Side-chain swaps in a nanobody against a DUF433 protein

The starting design is a 125-residue nanobody set against a DUF433 domain-containing protein from Alphaproteobacteria.

Target: MTIKVAVRSDVVCDPTVMSGDPVVRGTRVPAETILAYLRAGYSAQEIFTDYPSLPIDGIDAVIRWAEATHGADWRSPETAAADR

Starting nanobody: QVQLQESGGGLVQAGGSLRLSCTTSGFDSDFNWLSWFRQAPGEEREFVGAINVRSGNTDYADSVEGRFTISRDNAKNTFYLQMNSLKTEDTAVYYCARLKAEIISGTLIITADVWGQGTQVTVSS

In silico complex, binder last:
């Protein structure tokens, strides 16, 4: 059964955290790092294992940020078949 | 084979405290989160909070943040929901669940793949 967790996490820029680079709120985890994992095809389990400070909806926050930043083609960094 | 069993529910006055337990068995390594949900009469099941099984990191719904605490005793395959400063709106059947997160076509899908049977918590004024 699919469960909707109440989503409160987002990606923020705070000049006191990672020099203002986008991070998952409440963590020092860069959104670009999680995006790189997503583009490389890592599973959610692998991401949570490598970034244990992420909140349960932290991956979703990065996905929403990636869509807002890079558009619907966010999984491909240049819309070309870069993995050819 | 994977089983969850809640216990510790009961009647408690507003402002009081109660600790629920969830005993786990038959688990494999294909999940990251153990969680608590609740369902009040006439409502859908509502996320309460979760614990990352590797790191111990916890995440809570806004409605319970600061009042509820999730913890785990690895030696006993048990995790707990400590509920403090209880309110009448906390009245519900409480369920423990195992969560599996998957990324499917660029979407995060969270599924509760194993549920307990539930334990009733009633908070009287």

Numbering is sequential along each chain. CDR1 lies against target Gln45 and Phe48, CDR2 follows the target loop from Pro52 to Ile56, and CDR3 forms backbone hydrogen bonds with target Met1 and Ile3. All structures, and all verdicts on binding, are computed rather than measured. Each mutant is made from and compared with the incumbent, the best design so far.

1. Q: Binder Asn57 hydrogen-bonds to the backbone of target Leu54. Would Asn57Ile give a better predicted binder?

A: No, an equivalent one, so the incumbent stays. Isoleucine gives up the bond and rests against target Ser53, suggesting that the bond is dispensable.

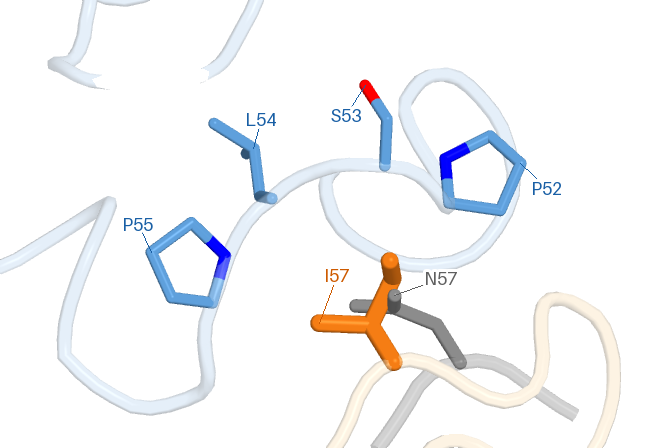
Asn57Ile beside target Ser53 and Leu54, with the old side chain gray, the new one orange and target residues blue. Dashes in these pictures mark polar contacts in a single prediction; the discussion ignores those that don't recur across predictions.

2. Q: Binder Trp33 lies against target Phe48, Pro55 and Ile56. Does Trp33Phe undermine the modelled binding?

A: No, it keeps pace, though it is not adopted. The smaller ring still reaches target Phe48 and Ile56, which is apparently enough.

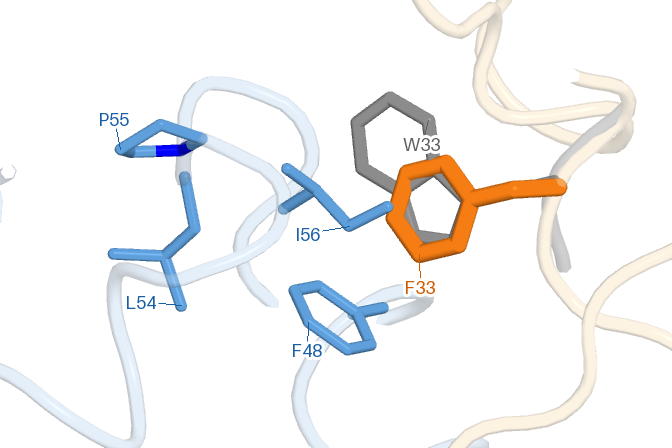
Trp33Phe with target Phe48, Pro55 and Ile56.

3. Q: In CDR3, Ala101 grazes target Ala44, Gln45 and Phe48, while binder Ala112 pairs backbones with target Met1. Is predicted binding preserved, improved or reduced following Ala101Asp and Ala112Tyr?

A: Reduced. Aspartate bonds to the backbone of target Gln45 and tyrosine keeps the pairing, but binder Ile103 leaves target Leu38. Partly burying a charge may be costly, though either swap could be responsible.

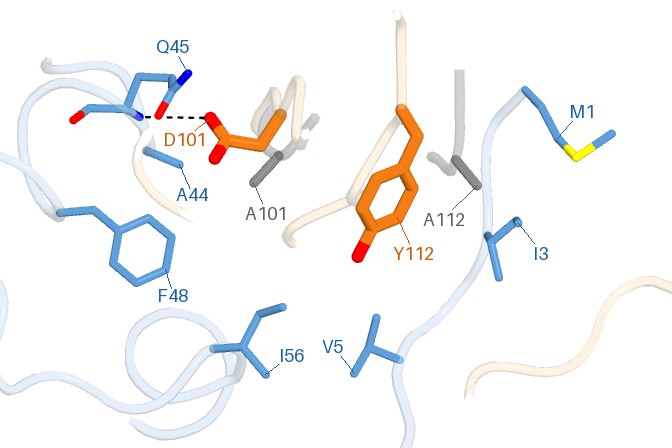
Ala101Asp and Ala112Tyr with target Met1, Ala44 and Gln45.

4. Q: CDR3's Ile110 pairs backbones with target Ile3 and leans on target Ile56. Does Ile110Val compromise predicted binding?

A: Yes, it does. The pairing survives, but the Ile56 contact goes. One carbon shorter, valine probably leaves this hydrophobic spot underfilled.

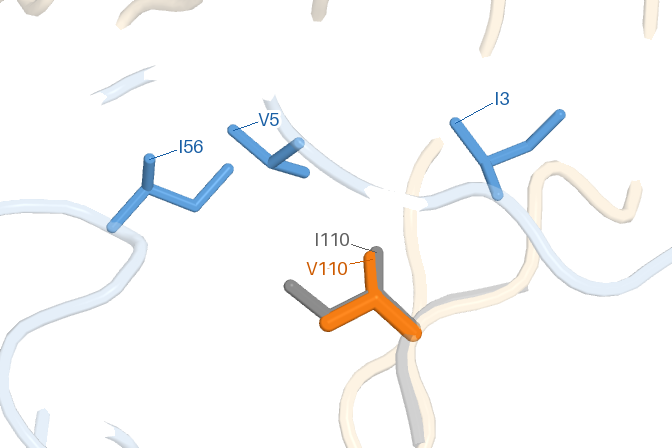
Ile110Val among target Ile3, Val5 and Ile56.

5. Q: Binder Asn32 touches target Gln45 and Phe48, and binder Leu99 skims target Ile56. Would Asn32Leu with Leu99Ile be expected to bind better?

A: No, worse. The new leucine loses target Phe48, and the isoleucine remains marginal. That lost contact may matter, but the two effects cannot be separated.

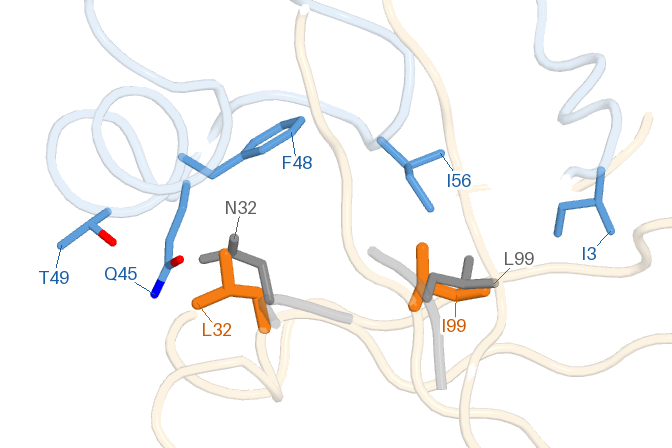
Asn32Leu and Leu99Ile with target Gln45, Phe48 and Ile56.

6. Q: In CDR1, Phe31 brushes target Gln45, and binder Trp33 covers target Phe48, Pro55 and Ile56. Do Phe31Tyr and Trp33Phe undermine the incumbent?

A: No, predicted binding keeps pace, and the incumbent stays. Tyrosine finds no lasting contact, so position 31 seems peripheral. Phenylalanine again holds target Phe48 and Ile56.

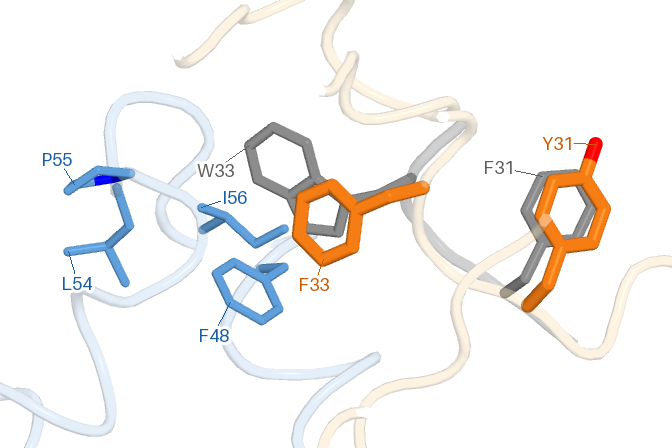
Phe31Tyr and Trp33Phe with target Phe48, Pro55 and Ile56.

7. Q: CDR2's Asn52 scarcely reaches target Phe48 and Pro52. Is computed binding preserved, improved or reduced following Asn52Gln?

A: Improved, and this mutant becomes the incumbent. Glutamine hydrogen-bonds to the backbone of target Phe48 and rests on Pro52, while binder Asn32 gains a bond to target Thr49. The extra methylene likely brings the amide within reach.

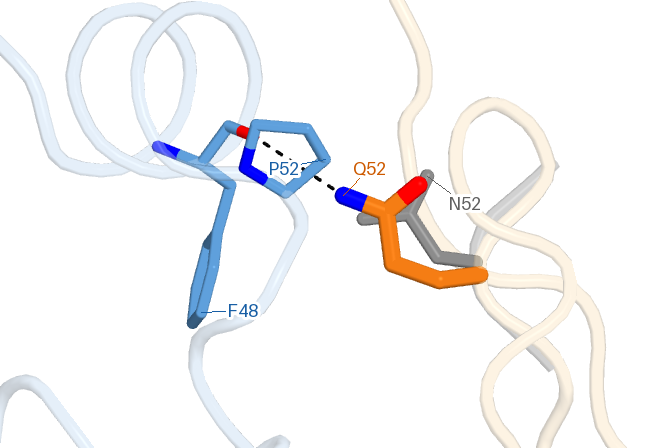
Asn52Gln beside target Phe48 and Pro52.

8. Q: Binder Ser55 bonds to the backbone of target Pro52, and binder Ile110 nestles against target Ile3 and Ile56. Do Ser55Arg and Ile110Leu compromise predicted binding?

A: Yes, severely. Arginine loses the serine's bond, and leucine's side chain shifts to target Val5. Either loss of fit could account for the drop.

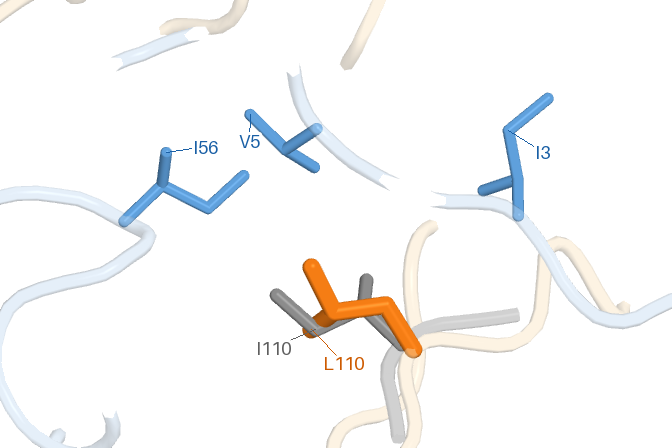
Ile110Leu among target Ile3, Val5 and Ile56.

9. Q: Binder Gln52 bridges target Phe48 and Pro52. Would Gln52Trp give a better predicted binder?

A: No, a far worse one. Tryptophan lies against target Gln45 and Phe48 without the backbone bond, and binder Asn32 loses its bonds to target Gln45 and Thr49. The ring is probably too bulky here.

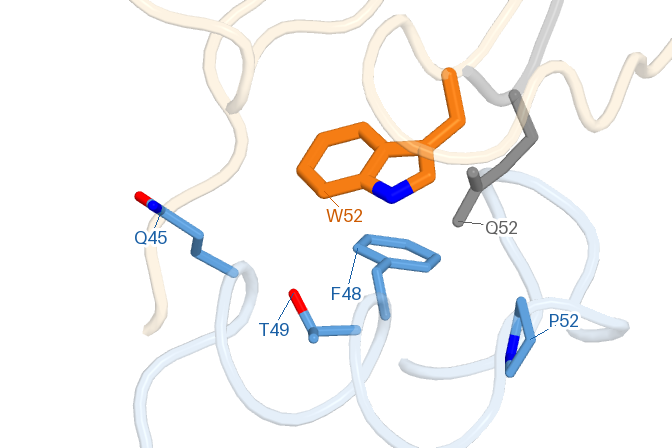
Gln52Trp with target Gln45, Phe48 and Pro52.

10. Q: Binder Ser55 both touches and hydrogen-bonds to target Pro52. Does Ser55Met undermine the modelled binding?

A: Yes, badly. Methionine keeps the touch but loses the bond, as arginine does. A small hydroxyl side chain seems to suit this exposed backbone better than a long one.

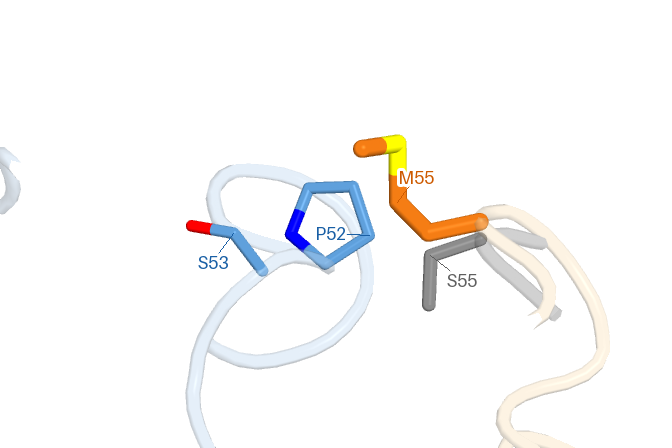
Ser55Met beside target Pro52 and Ser53.

11. Q: Binder Asn57 now only grazes target Pro52 and Ser53. Is predicted binding preserved, improved or reduced following Asn57Arg?

A: Reduced. Arginine bonds to the backbones of target Ser53 and Leu54 and reaches Pro55, yet binder Asn32 loses contacts with target Gln45, Phe48 and Thr49. The local gain may not repay that loss.

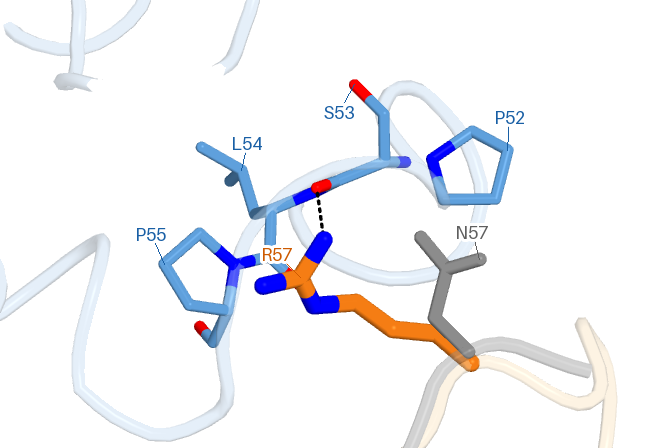
Asn57Arg along target Ser53, Leu54 and Pro55.

12. Q: Binder Trp33 meets target Phe48, Pro55 and Ile56, and CDR3's Leu108 meets target Asp60. Do Trp33Phe and Leu108Tyr compromise binding?

A: No, they are a predicted improvement, and both are carried forward. Tyrosine spans target Phe48, Ile59 and Asp60 and bonds to the backbone of Ile56, apparently outweighing contacts lost by binder Asn32. Since Trp33Phe alone is neutral in the starting design, tyrosine likely supplies the gain.

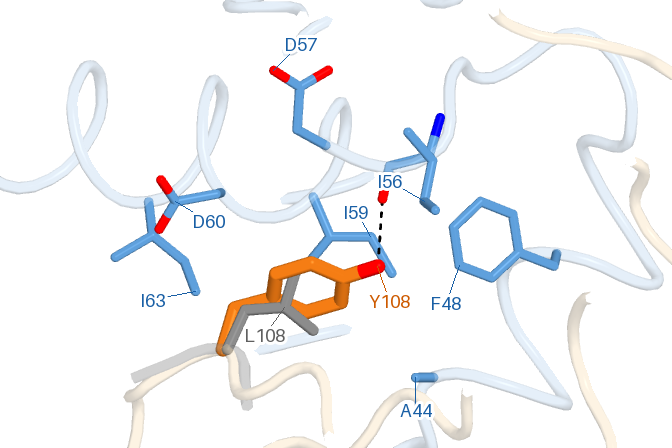
Leu108Tyr with target Phe48, Ile56, Ile59 and Asp60.

13. Q: CDR2's Asp59 sits on target Pro55 and Ile56, bonding to the latter's backbone. Would Asp59Met be expected to bind better?

A: No, far worse. Methionine touches target Val5 and Ile56 but makes no such bond. Hydrophobic contact seems a poor substitute for a carboxylate that can satisfy a backbone NH.

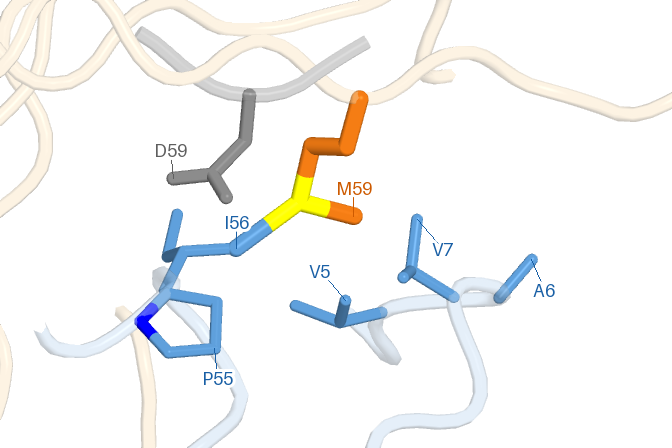
Asp59Met with target Val5, Pro55 and Ile56.

14. Q: Binder Ala50 skims target Ile56, while binder Ile110 presses on target Val5 and Ile56. Do Ala50Ile and Ile110Thr undermine predicted binding?

A: Yes, greatly. Threonine trades hydrophobic contacts for another bond to target Ile3. The new isoleucine reaches target Ile56, while binder Asp59 loses its hold there. Polarity at 110, crowding from 50, or both may be responsible.

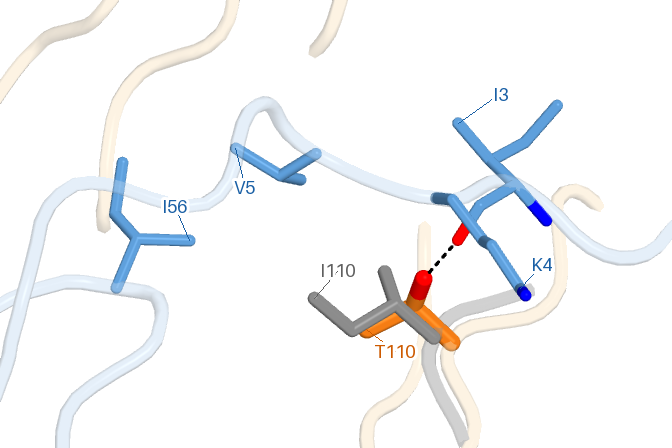
Ile110Thr among target Ile3, Val5 and Ile56.

15. Q: CDR3's Ser105 brushes target Arg75. Is computed binding preserved, improved or reduced following Ser105Gly?

A: Preserved, and the incumbent stays. Glycine's backbone bonds to target Arg75, but this outlying contact appears to add little.

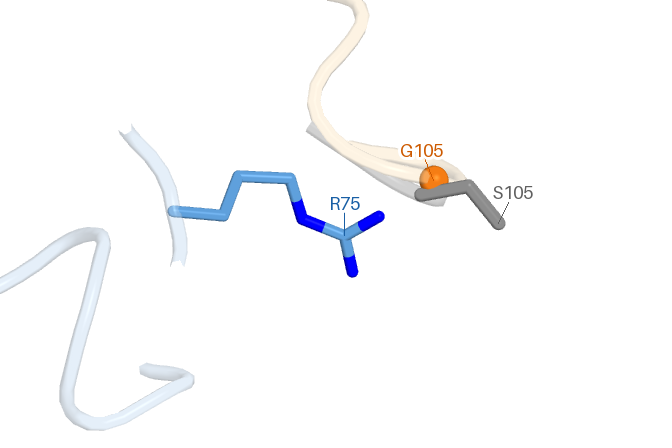
Ser105Gly beside target Arg75.

16. Q: Binder Arg54 hardly reaches target Gln45 and Thr49, and binder Asn57 bonds to the backbone of target Pro52. Do Arg54Ile and Asn57Arg compromise binding?

A: No, they are a predicted improvement, giving a new incumbent. Isoleucine settles on target Thr49, and arginine bonds to the backbone of target Ser53 while lying along Leu54 and Pro55. Binder Gln52 and Ser55 gain bonds to that same loop. Asn57Arg may fare differently from mutant 11 because of its partner swap, or because binder Asn32 now has little left to lose.

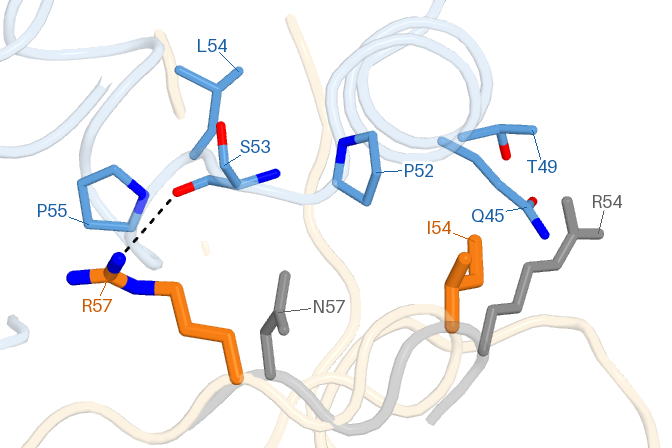
Arg54Ile and Asn57Arg with target Thr49, Ser53, Leu54 and Pro55.

17. Q: Binder Asn32 just grazes target Gln45, and binder Ile110 contacts target Ile3 and Ile56. Would Asn32Ile with Ile110Met give a better predicted binder?

A: No, a worse one. Isoleucine reaches target Gln45 and Phe48, and methionine adds target Val5. However, binder Gln52 loses its bond and binder Ile54 leaves target Thr49, so one or both swaps may unsettle CDR2.

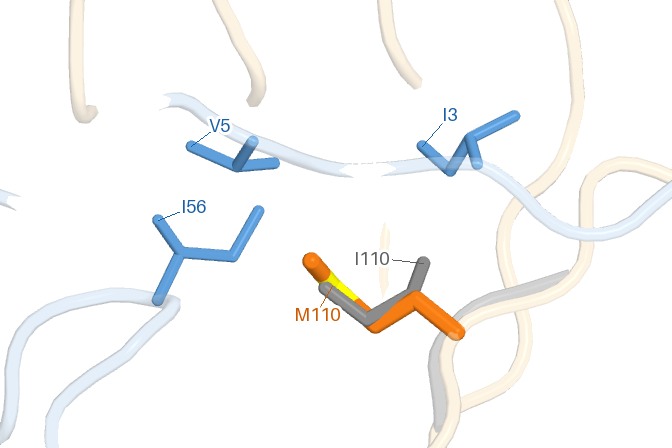
Ile110Met among target Ile3, Val5 and Ile56.

18. Q: Binder Gln52 touches target Phe48 and bonds to the backbone of Leu54, while binder Thr111 rests on target Met1. Do Gln52Ile and Thr111Ser undermine the incumbent?

A: No, predicted binding keeps pace, though neither is adopted. Isoleucine fits against target Phe48, Pro55 and Ile56, while serine makes only glancing contact. Hydrophobic packing may offset the lost bond.

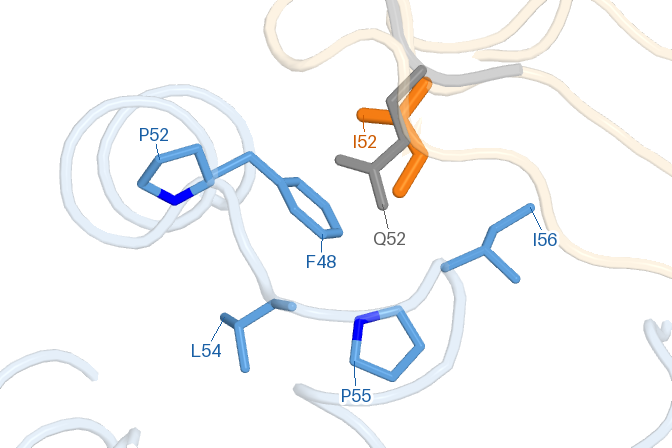
Gln52Ile with target Phe48, Pro55 and Ile56.

The best design overall is mutant 16, which carries Trp33Phe, Asn52Gln, Arg54Ile, Asn57Arg and Leu108Tyr. It is predicted to bind far better than the start, with a confidently modelled interface.

Final nanobody: QVQLQESGGGLVQAGGSLRLSCTTSGFDSDFNFLSWFRQAPGEEREFVGAIQVISGRTDYADSVEGRFTISRDNAKNTFYLQMNSLKTEDTAVYYCARLKAEIISGTYIITADVWGQGTQVTVSS

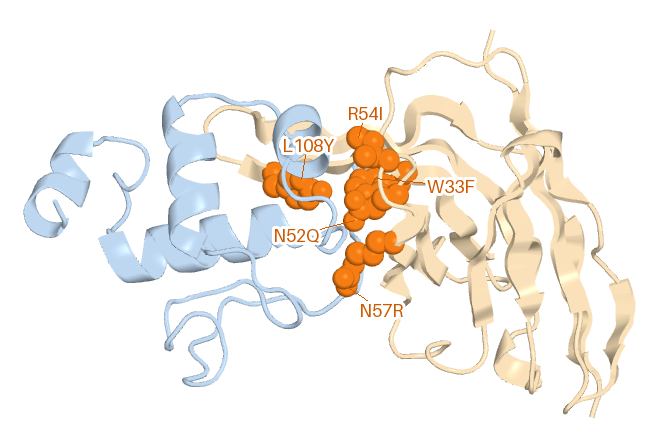
The final complex, with the target pale blue, the binder pale orange and side chains that differ from the start as orange spheres.

The predictions favor a binder that covers the hydrophobic surface around target Ile3, Phe48 and Ile56 while hydrogen-bonding to the target backbone from Pro52 to Ile56. On the binder, the cover calls for an aromatic ring at 33, tyrosine at 108 and isoleucine at 110, with the backbones of 110 and 112 pairing with the target's N-terminus. The loop bonds come from Gln52, Ser55, Asp59 and Tyr108, and from Arg57, which is favored here only alongside Ile54. Position 52 appears to need moderate size, since isoleucine is also tolerated in a paired swap.

The predictions argue against tryptophan at binder position 52, long side chains at 55 and methionine at 59. Every mutant that replaces Ile110 also falls behind, although only valine is tested alone. A new contact is best weighed against whatever the neighboring loops give up.